Researcher: The target is a ubiquitin-like domain-containing protein from a Candidatus Rokubacteria bacterium, possibly just one domain of it. The site consists mostly of loops, and the binder is a nanobody.

Target sequence: METKHHVINIVVEVDGRNRHVRFETSPITGREIRERAGAPLTDDLTQLVHGKPSGGNIGLDDLVAIKDGDHFIALPTGTVS

Starting nanobody: QVQLVESGGGLVQAGGSLRLSCAASGRTSDILVVGWFRQAPGKEREFVAAINWRAGNTYYADSVKGRFTISRDNAKNTVYLQMNSLKPEDTAVYYCAAVDTSTSGKITGGNFGYWGQGTQVTVSS

The predicted pose of the binder on its target:
């Protein structure tokens, strides 16, 4: 029996709006998160944990372990909430 | 919980090839990522390559892209590093390491909680 494929739903706040994006695997890159959420590749990307920034900027080539309901925010370069 | 054992290291001439193996045992269902790191004398340990344990997606350091290939054999719980076009600069102790499934967020070197003993690779001129 092969490993079941599970859809991982995350939320990415882009331009003030929450975007729900789906992936079938973890980890993924910061580039993939931006592309799937429709965020500019030039935006800073940060995970929000309990509504607060956690872990610093996620670069385009950084690997990110994602789980259902994880929340990220994409902001123009140099902006960290 | 998870044990990792490297093998396949040795002495090889520049331009040659070598294949490293990393056998995983124990709670292998707890593995999220397997990666290879290397450390040359007098240098900090550096990332080489990683593979998503379940999905098989691969990731490489710029210094090895196009020369090294990471792969896995699910039936044997083994990850391989095929190293081609080897250079003297590739000389190092190579370590297999794993990130477990409890990790969340940006993955850094500090998230690799399981390590093998290392295998020496020496590339002569």
């Amino acid at each position: 029996m092969e490993t079941k494929h599970h859809v991982i739903n995350i939320v990415v706040e882009v331009d003030g709006r929450n975007r729900h994006v789906r992936f079938e695997t973890s980890p993924i890159t910061g580039r993939e998160i931006r592309e799937r959420a429709g965020a500019p590749l030039t935006d800073d990307l940060t995970q929000l944990v309990h509504g607060k920034p956690s872990g610093g900027n996620i670069g385009l080539d950084d690997l990110v372990a994602i789980k259902d309901g994880d929340h990220f925010i994409a902001l123009p370069t140099g902006t960290v909430s | 919980q998870v044990q990792l054992v490297e093998s396949g290291g040795g002495l090889v001439q520049a331009g040659g090839s070598l294949r490293l193996s990393c056998a995983a045992s124990g709670r292998t269902s707890d593995i999220l990522v397997v990666g290879w790191f290397r450390q040359a004398p007098g240098k900090e340990r550096e990332f080489v390559a990683a593979i998503n344990w379940r999905a098989g997606n691969t990731y490489y350091a710029d210094s090895v892209k196009g020369r090294f290939t990471i792969s896995r054999d699910n039936a044997k719980n083994t990850v391989y590093l095929q190293m081609n076009s080897l250079k003297p600069e590739d000389t190092a102790v190579y370590y297999c390491a794993a990130v477990d499934t409890s990790t969340s967020g940006k993955i850094t070197g500090g998230n690799f909680g399981y390590w093998g003993q290392g295998t020496q690779v020496t590339v002569s001129s």

How do they meet?

Modeller: All structures and outcomes here come from prediction, not from measured binding. Numbering is sequential along each chain, without an antibody scheme. The binder's CDR1 and CDR2 loops gather around target T25, S26 and P27. In CDR3, G105 and I107 form backbone-to-backbone hydrogen bonds with target A65 and L63, while K106 makes a salt bridge with target D62. Each step is compared with the baseline, the best design so far.

Researcher: What does Y59L/T103P do?

Modeller: Predicted binding is weaker. In CDR2, leucine keeps tyrosine's packing against target L63 but loses its hydrogen bond to the P27 backbone. Position 103 still only grazes the target, and binder S104 gains a hydrogen bond to target D70. Neither change can be singled out.

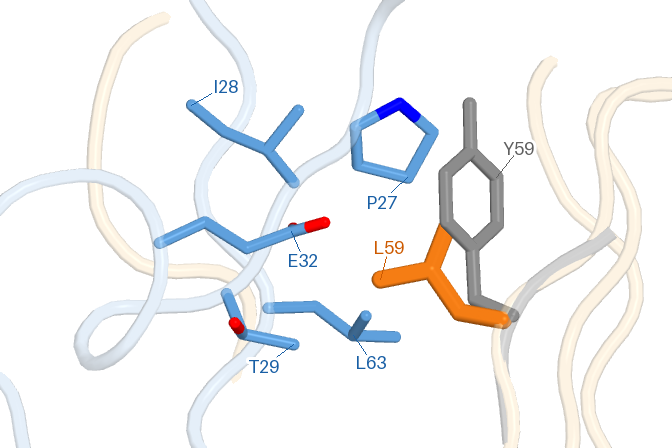
Y59L near target P27 and L63, with the old binder laid onto the new pose (old side chain gray, new orange, target blue). Here and below, any dashes link polar atoms that lie close in one sampled model; the discussion ignores those that don't recur across predictions.

Researcher: And T103S/G105Q?

Modeller: The modelled interface deteriorates sharply, leaving no reliable pose. Binder G105 lies against the backbone of target A65, so a side chain there may not fit, though T103S could contribute.

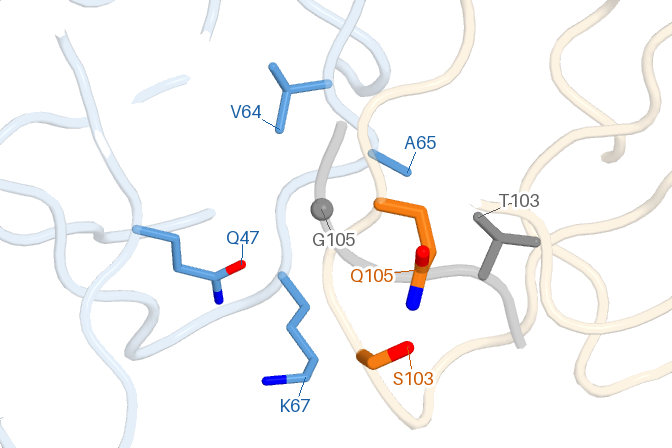
G105Q and T103S with target Q47, V64, A65 and K67.

Researcher: What about N52S/Y59F, both in CDR2?

Modeller: Predicted affinity increases, and this becomes the baseline. Serine still rests on target P27 and phenylalanine on L63, while the old hydrogen bonds to the target's S26 and P27 backbone disappear. Those bonds seem dispensable, but the contacts don't explain the gain.

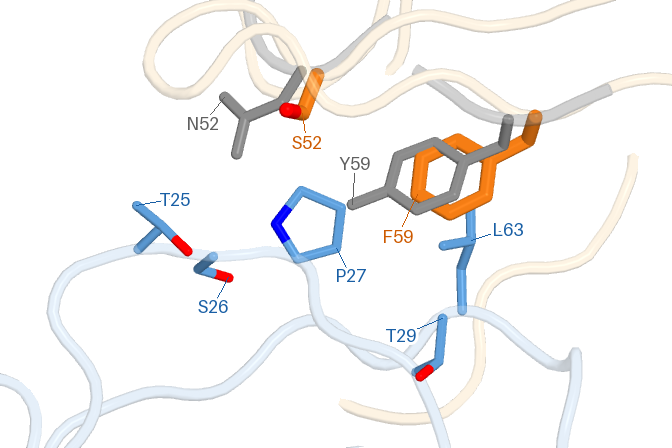
Y59F and N52S with target S26, P27 and L63.

Researcher: How does L32G/F59W fare?

Modeller: It is computed to be strongly unfavorable. In CDR1, leucine covers target S26, P27 and A65, whereas glycine hardly reaches P27. Tryptophan keeps target L63 and adds T29. Lost nonpolar packing is a plausible cause, as is the larger ring's bulk.

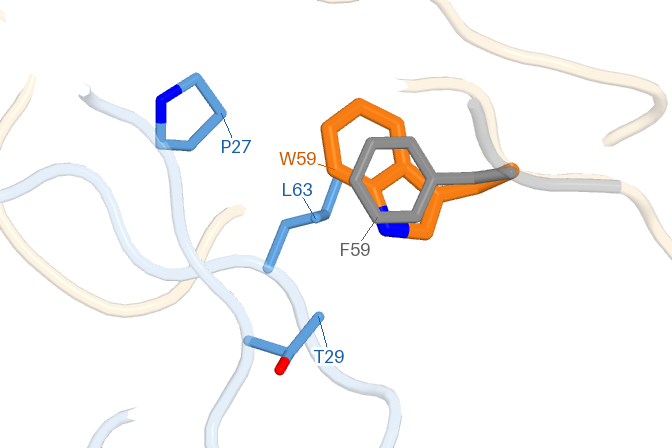
F59W beside target P27, T29 and L63.

Researcher: What happens with F59L/S104N?

Modeller: The modelled interface improves, and both changes carry forward. Where serine only skims the target, asparagine hydrogen-bonds to D70 and the A65 backbone and leans on K67. Its longer amide, both donor and acceptor, probably suits this polar patch. However, position 59 also shifts from target L63 to D61, while binder V33 gains target L63 and binder N57 gains target T29, so the credit may be shared.

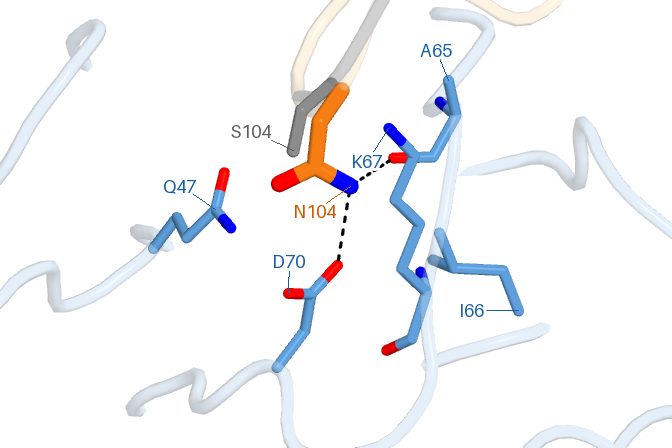
S104N among target A65, K67 and D70.

Researcher: And S102A/I107T?

Modeller: Predicted affinity decreases steeply, and the binder cannot be placed with confidence. Binder S102 has no lasting contact, but I107 nestles against target P27, L63 and A65. Smaller, polar threonine is probably a poor match for that hydrophobic surface.

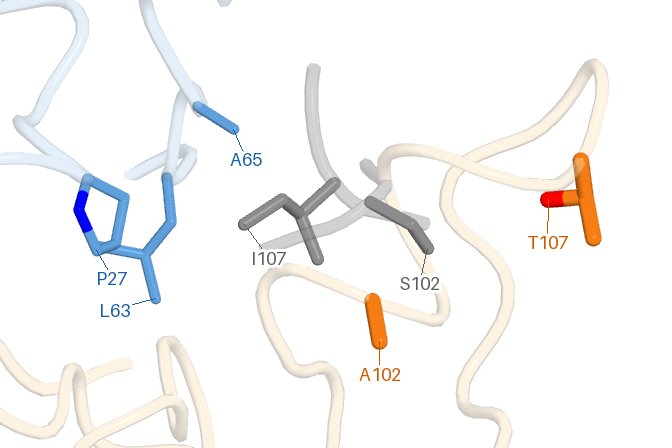
I107T and S102A laid onto the earlier pose, with target P27, L63 and A65.

Researcher: What comes of L32Y/N104I?

Modeller: That variant is predicted to bind more weakly. Tyrosine extends position 32's contact from target P27 to S26 and A65. Isoleucine keeps target K67 but cannot make asparagine's hydrogen bonds, a loss that may outweigh the added packing.

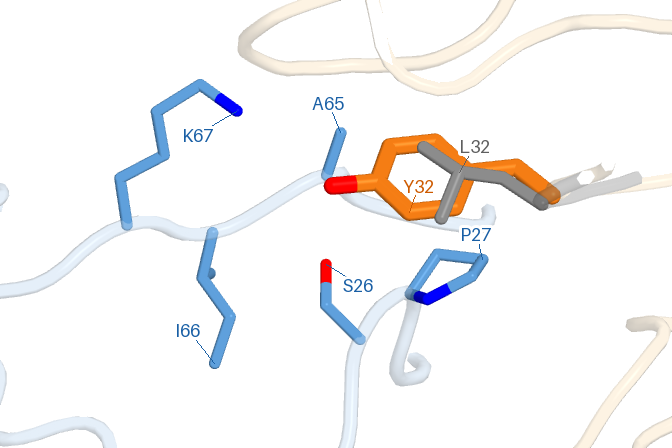
L32Y with target S26, P27 and A65.

Researcher: How about V33Q/G105R?

Modeller: Predicted binding is far weaker, with no dependable pose. Glutamine puts a polar group where valine meets target P27 and L63, and arginine adds bulk where glycine bonds to target A65. Either could disrupt the fit.

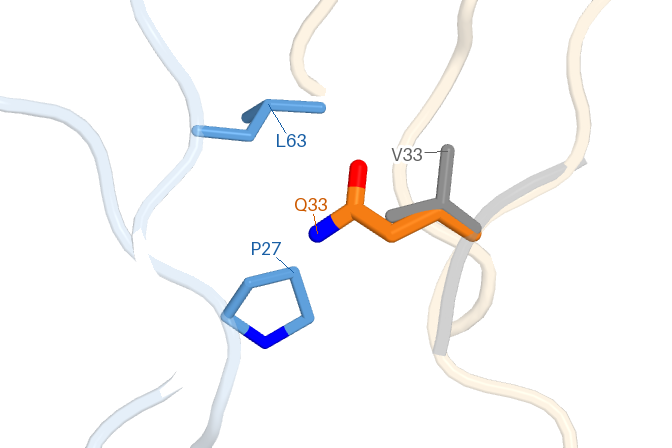
V33Q laid onto the earlier pose, beside target P27 and L63.

Researcher: What does S102Y/I107L give?

Modeller: The modelled interface deteriorates. Position 102 still makes no stable contact. Leucine preserves the backbone bond and the packing with target P27 and L63 but loses A65, and binder V33 loses target L63. This suggests that isoleucine's shape matters as well as its hydrophobicity.

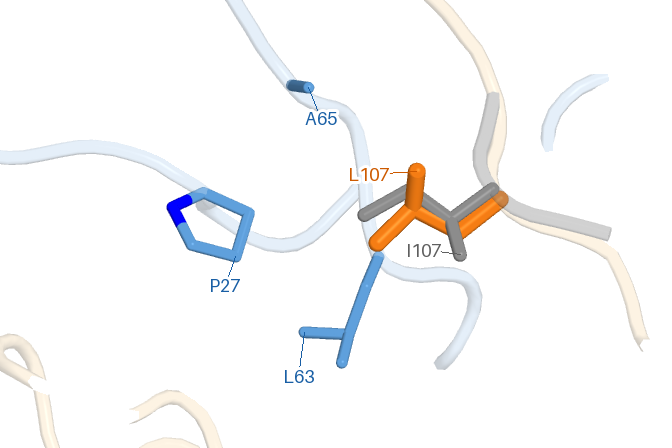
I107L against target P27, L63 and A65.

Researcher: And L59Y/S102G?

Modeller: The pair is computed to be unfavorable. Tyrosine trades target D61 for T29 and L63, while binder N57 and V33 lose their contacts with those same residues. With position 102 still uninvolved, the ring may be displacing its neighbors, though glycine could also loosen CDR3.

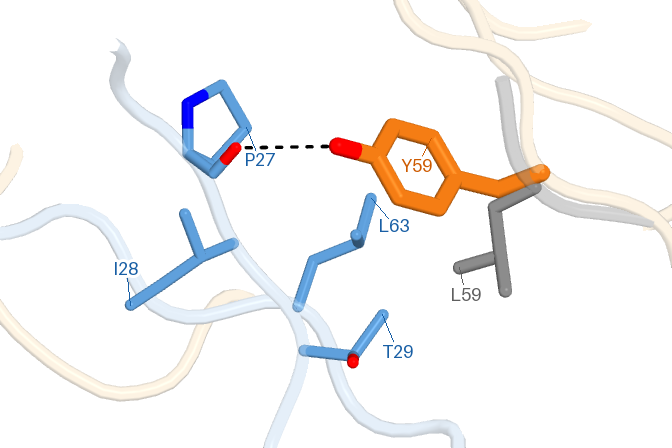
L59Y near target T29 and L63, with the old binder laid onto the new pose.

Researcher: What if the pair is L59Y/N104Y?

Modeller: Predicted affinity decreases greatly. Tyrosine 59 brings the same exchange of contacts, with the same losses at binder V33 and N57. Tyrosine 104 lies along target A65, I66 and K67, without asparagine's hydrogen bonds. That packing, even with binder A55 reaching target T25, apparently cannot compensate.

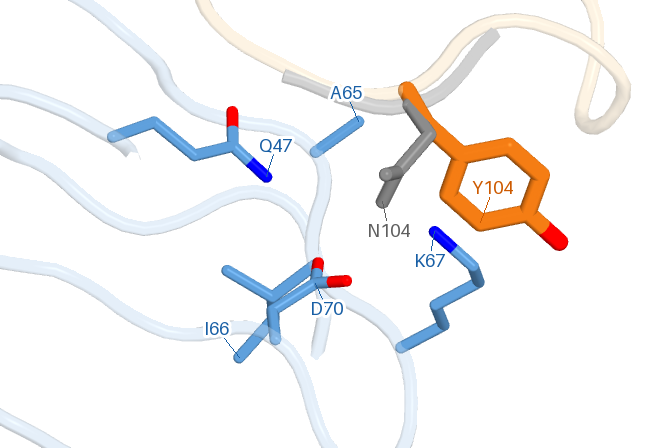
N104Y with target A65, I66, K67 and D70.

Researcher: How does R54T/I107F turn out?

Modeller: It is predicted to bind much more weakly, and no trustworthy pose emerges. Binder R54 only brushes target T25, so the likelier cause is phenylalanine crowding isoleucine's place among target P27, L63 and A65.

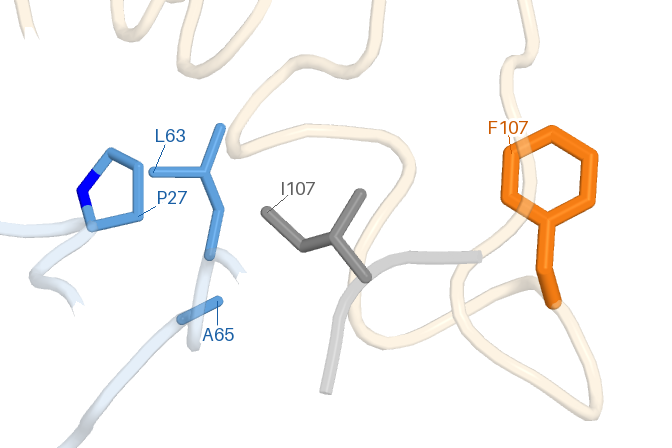
I107F laid onto the earlier pose, with target P27, L63 and A65.

Researcher: And G105F/K106W?

Modeller: The modelled interface deteriorates severely, leaving the pose uncertain. In the baseline, lysine pairs with target D62, packs against I58 and hydrogen-bonds to the backbone of target N57. Tryptophan cannot supply its charge, and phenylalanine may obstruct the close approach to target A65 that glycine allows.

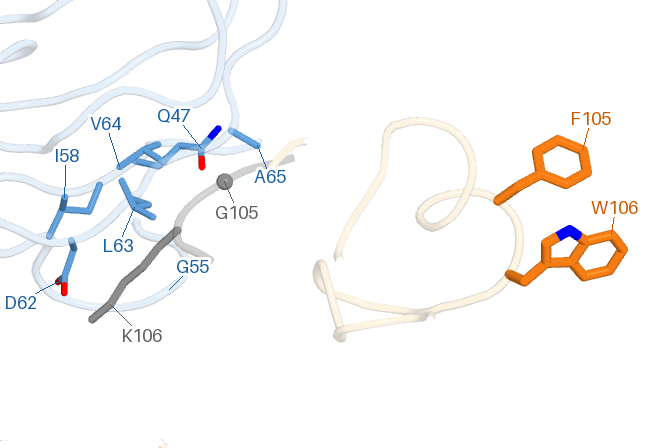
K106W and G105F laid onto the earlier pose, with target I58, D62 and A65.

Researcher: What is the effect of R54K/T101G?

Modeller: Predicted binding is essentially unchanged, so the baseline stays. Lysine, like arginine, scarcely reaches target T25. Glycine 101 turns a glancing contact with target K67 into a backbone hydrogen bond, without a net benefit for the pair.

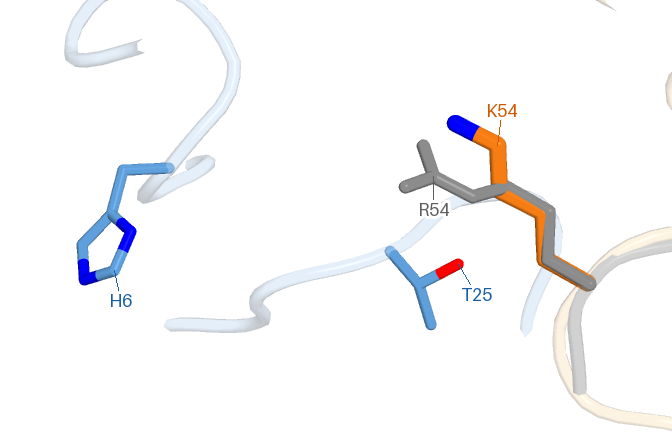
R54K near target H6 and T25.

Researcher: What about N57D/F112Y?

Modeller: Predicted binding is stronger, making this the new baseline. The contacts don't show why: aspartate keeps asparagine's packing on target T29 but brings a negative charge near target E32, which would ordinarily repel it. Position 112 has no persistent target contact before or after.

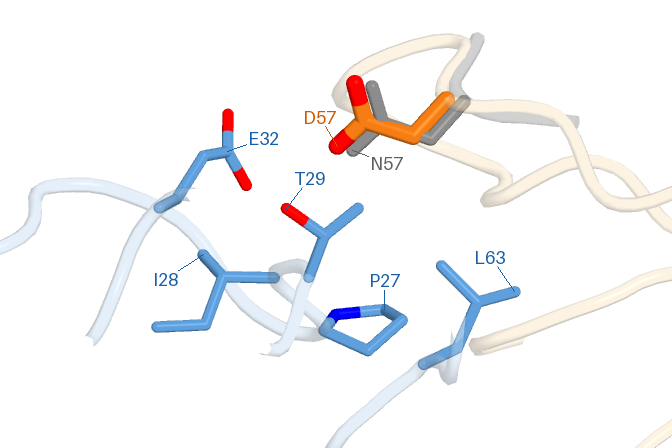
Binder N57D beside target T29 and E32.

Researcher: How does K106D/I107F compare?

Modeller: It is computed to be highly unfavorable, with no credible pose. Aspartate would face target D62 with a like charge in place of the salt bridge, and phenylalanine again may be too bulky for the patch around target L63.

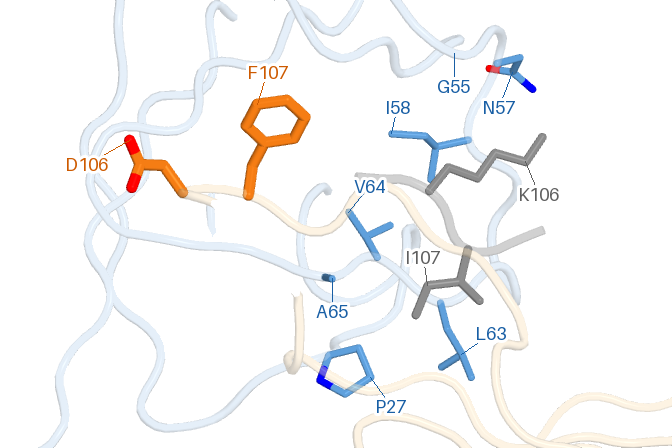
K106D and I107F laid onto the earlier pose, with target P27, N57, I58 and L63.

Researcher: And D57N/L59Y?

Modeller: Predicted affinity decreases. Asparagine removes the like charge near target E32, but the T29 contact goes too. Tyrosine again leaves target D61 for T29 and L63, and binder V33 loses L63, although binder A55 gains target T25. This fits the idea that the ring competes with its neighbors.

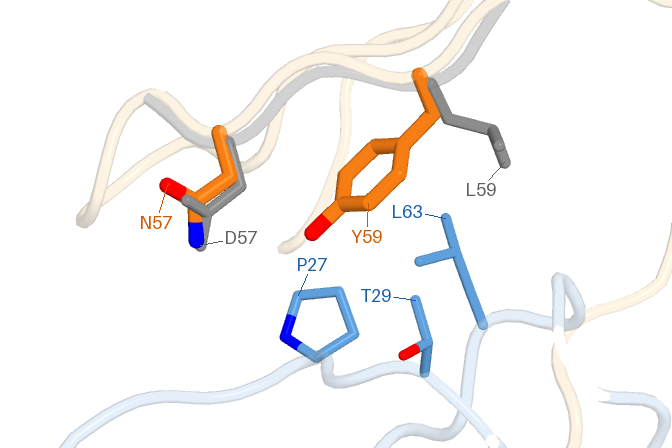
L59Y and D57N near target P27, T29 and L63, with the old binder laid onto the new pose.

Researcher: What does S52A/D57Q do?

Modeller: Predicted affinity holds about level, and neither change is kept. Alanine retains target P27 but loses serine's contact with L63. Glutamine stays on target T29 and replaces the like-charge pairing with a hydrogen bond to E32. The effects may cancel, or both may be small.

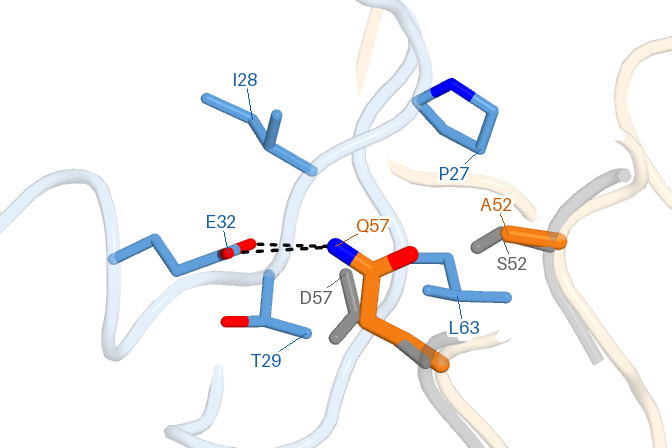
D57Q and S52A with target P27, T29, E32 and L63.

Researcher: Which design is best overall?

Modeller: The one carrying N52S/N57D/Y59L/S104N/F112Y. It is predicted to bind far more tightly than the start, and its interface is modelled with confidence.

Final sequence: QVQLVESGGGLVQAGGSLRLSCAASGRTSDILVVGWFRQAPGKEREFVAAISWRAGDTLYADSVKGRFTISRDNAKNTVYLQMNSLKPEDTAVYYCAAVDTSTNGKITGGNYGYWGQGTQVTVSS

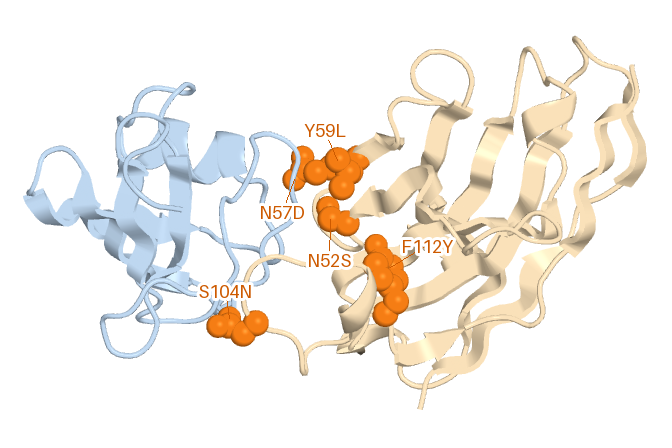
The whole final complex, target pale blue and binder pale orange, with side chains that differ from the start as orange spheres.

Researcher: So what does this target want from a binder?

Modeller: The predictions favor an interface carried by CDR3 positions 104 to 107. That means asparagine at 104 to hydrogen-bond with target A65 and D70, glycine at 105 for close backbone pairing, positively charged lysine at 106 for target D62, and isoleucine at 107 against target P27, L63 and A65. Around that core, they favor aliphatic L32 and V33 and a small residue at 52 over target P27, with leucine rather than tyrosine at 59 once N104 is present. Binder positions 54, 57 and 101 appear more tolerant.

They argue against bulk at 105, losing the charge at 106, polar, aromatic or differently branched residues at 107, large hydrophobic residues at 104, and stripping nonpolar packing from CDR1. Because the changes come in pairs, each single-position preference remains an inference.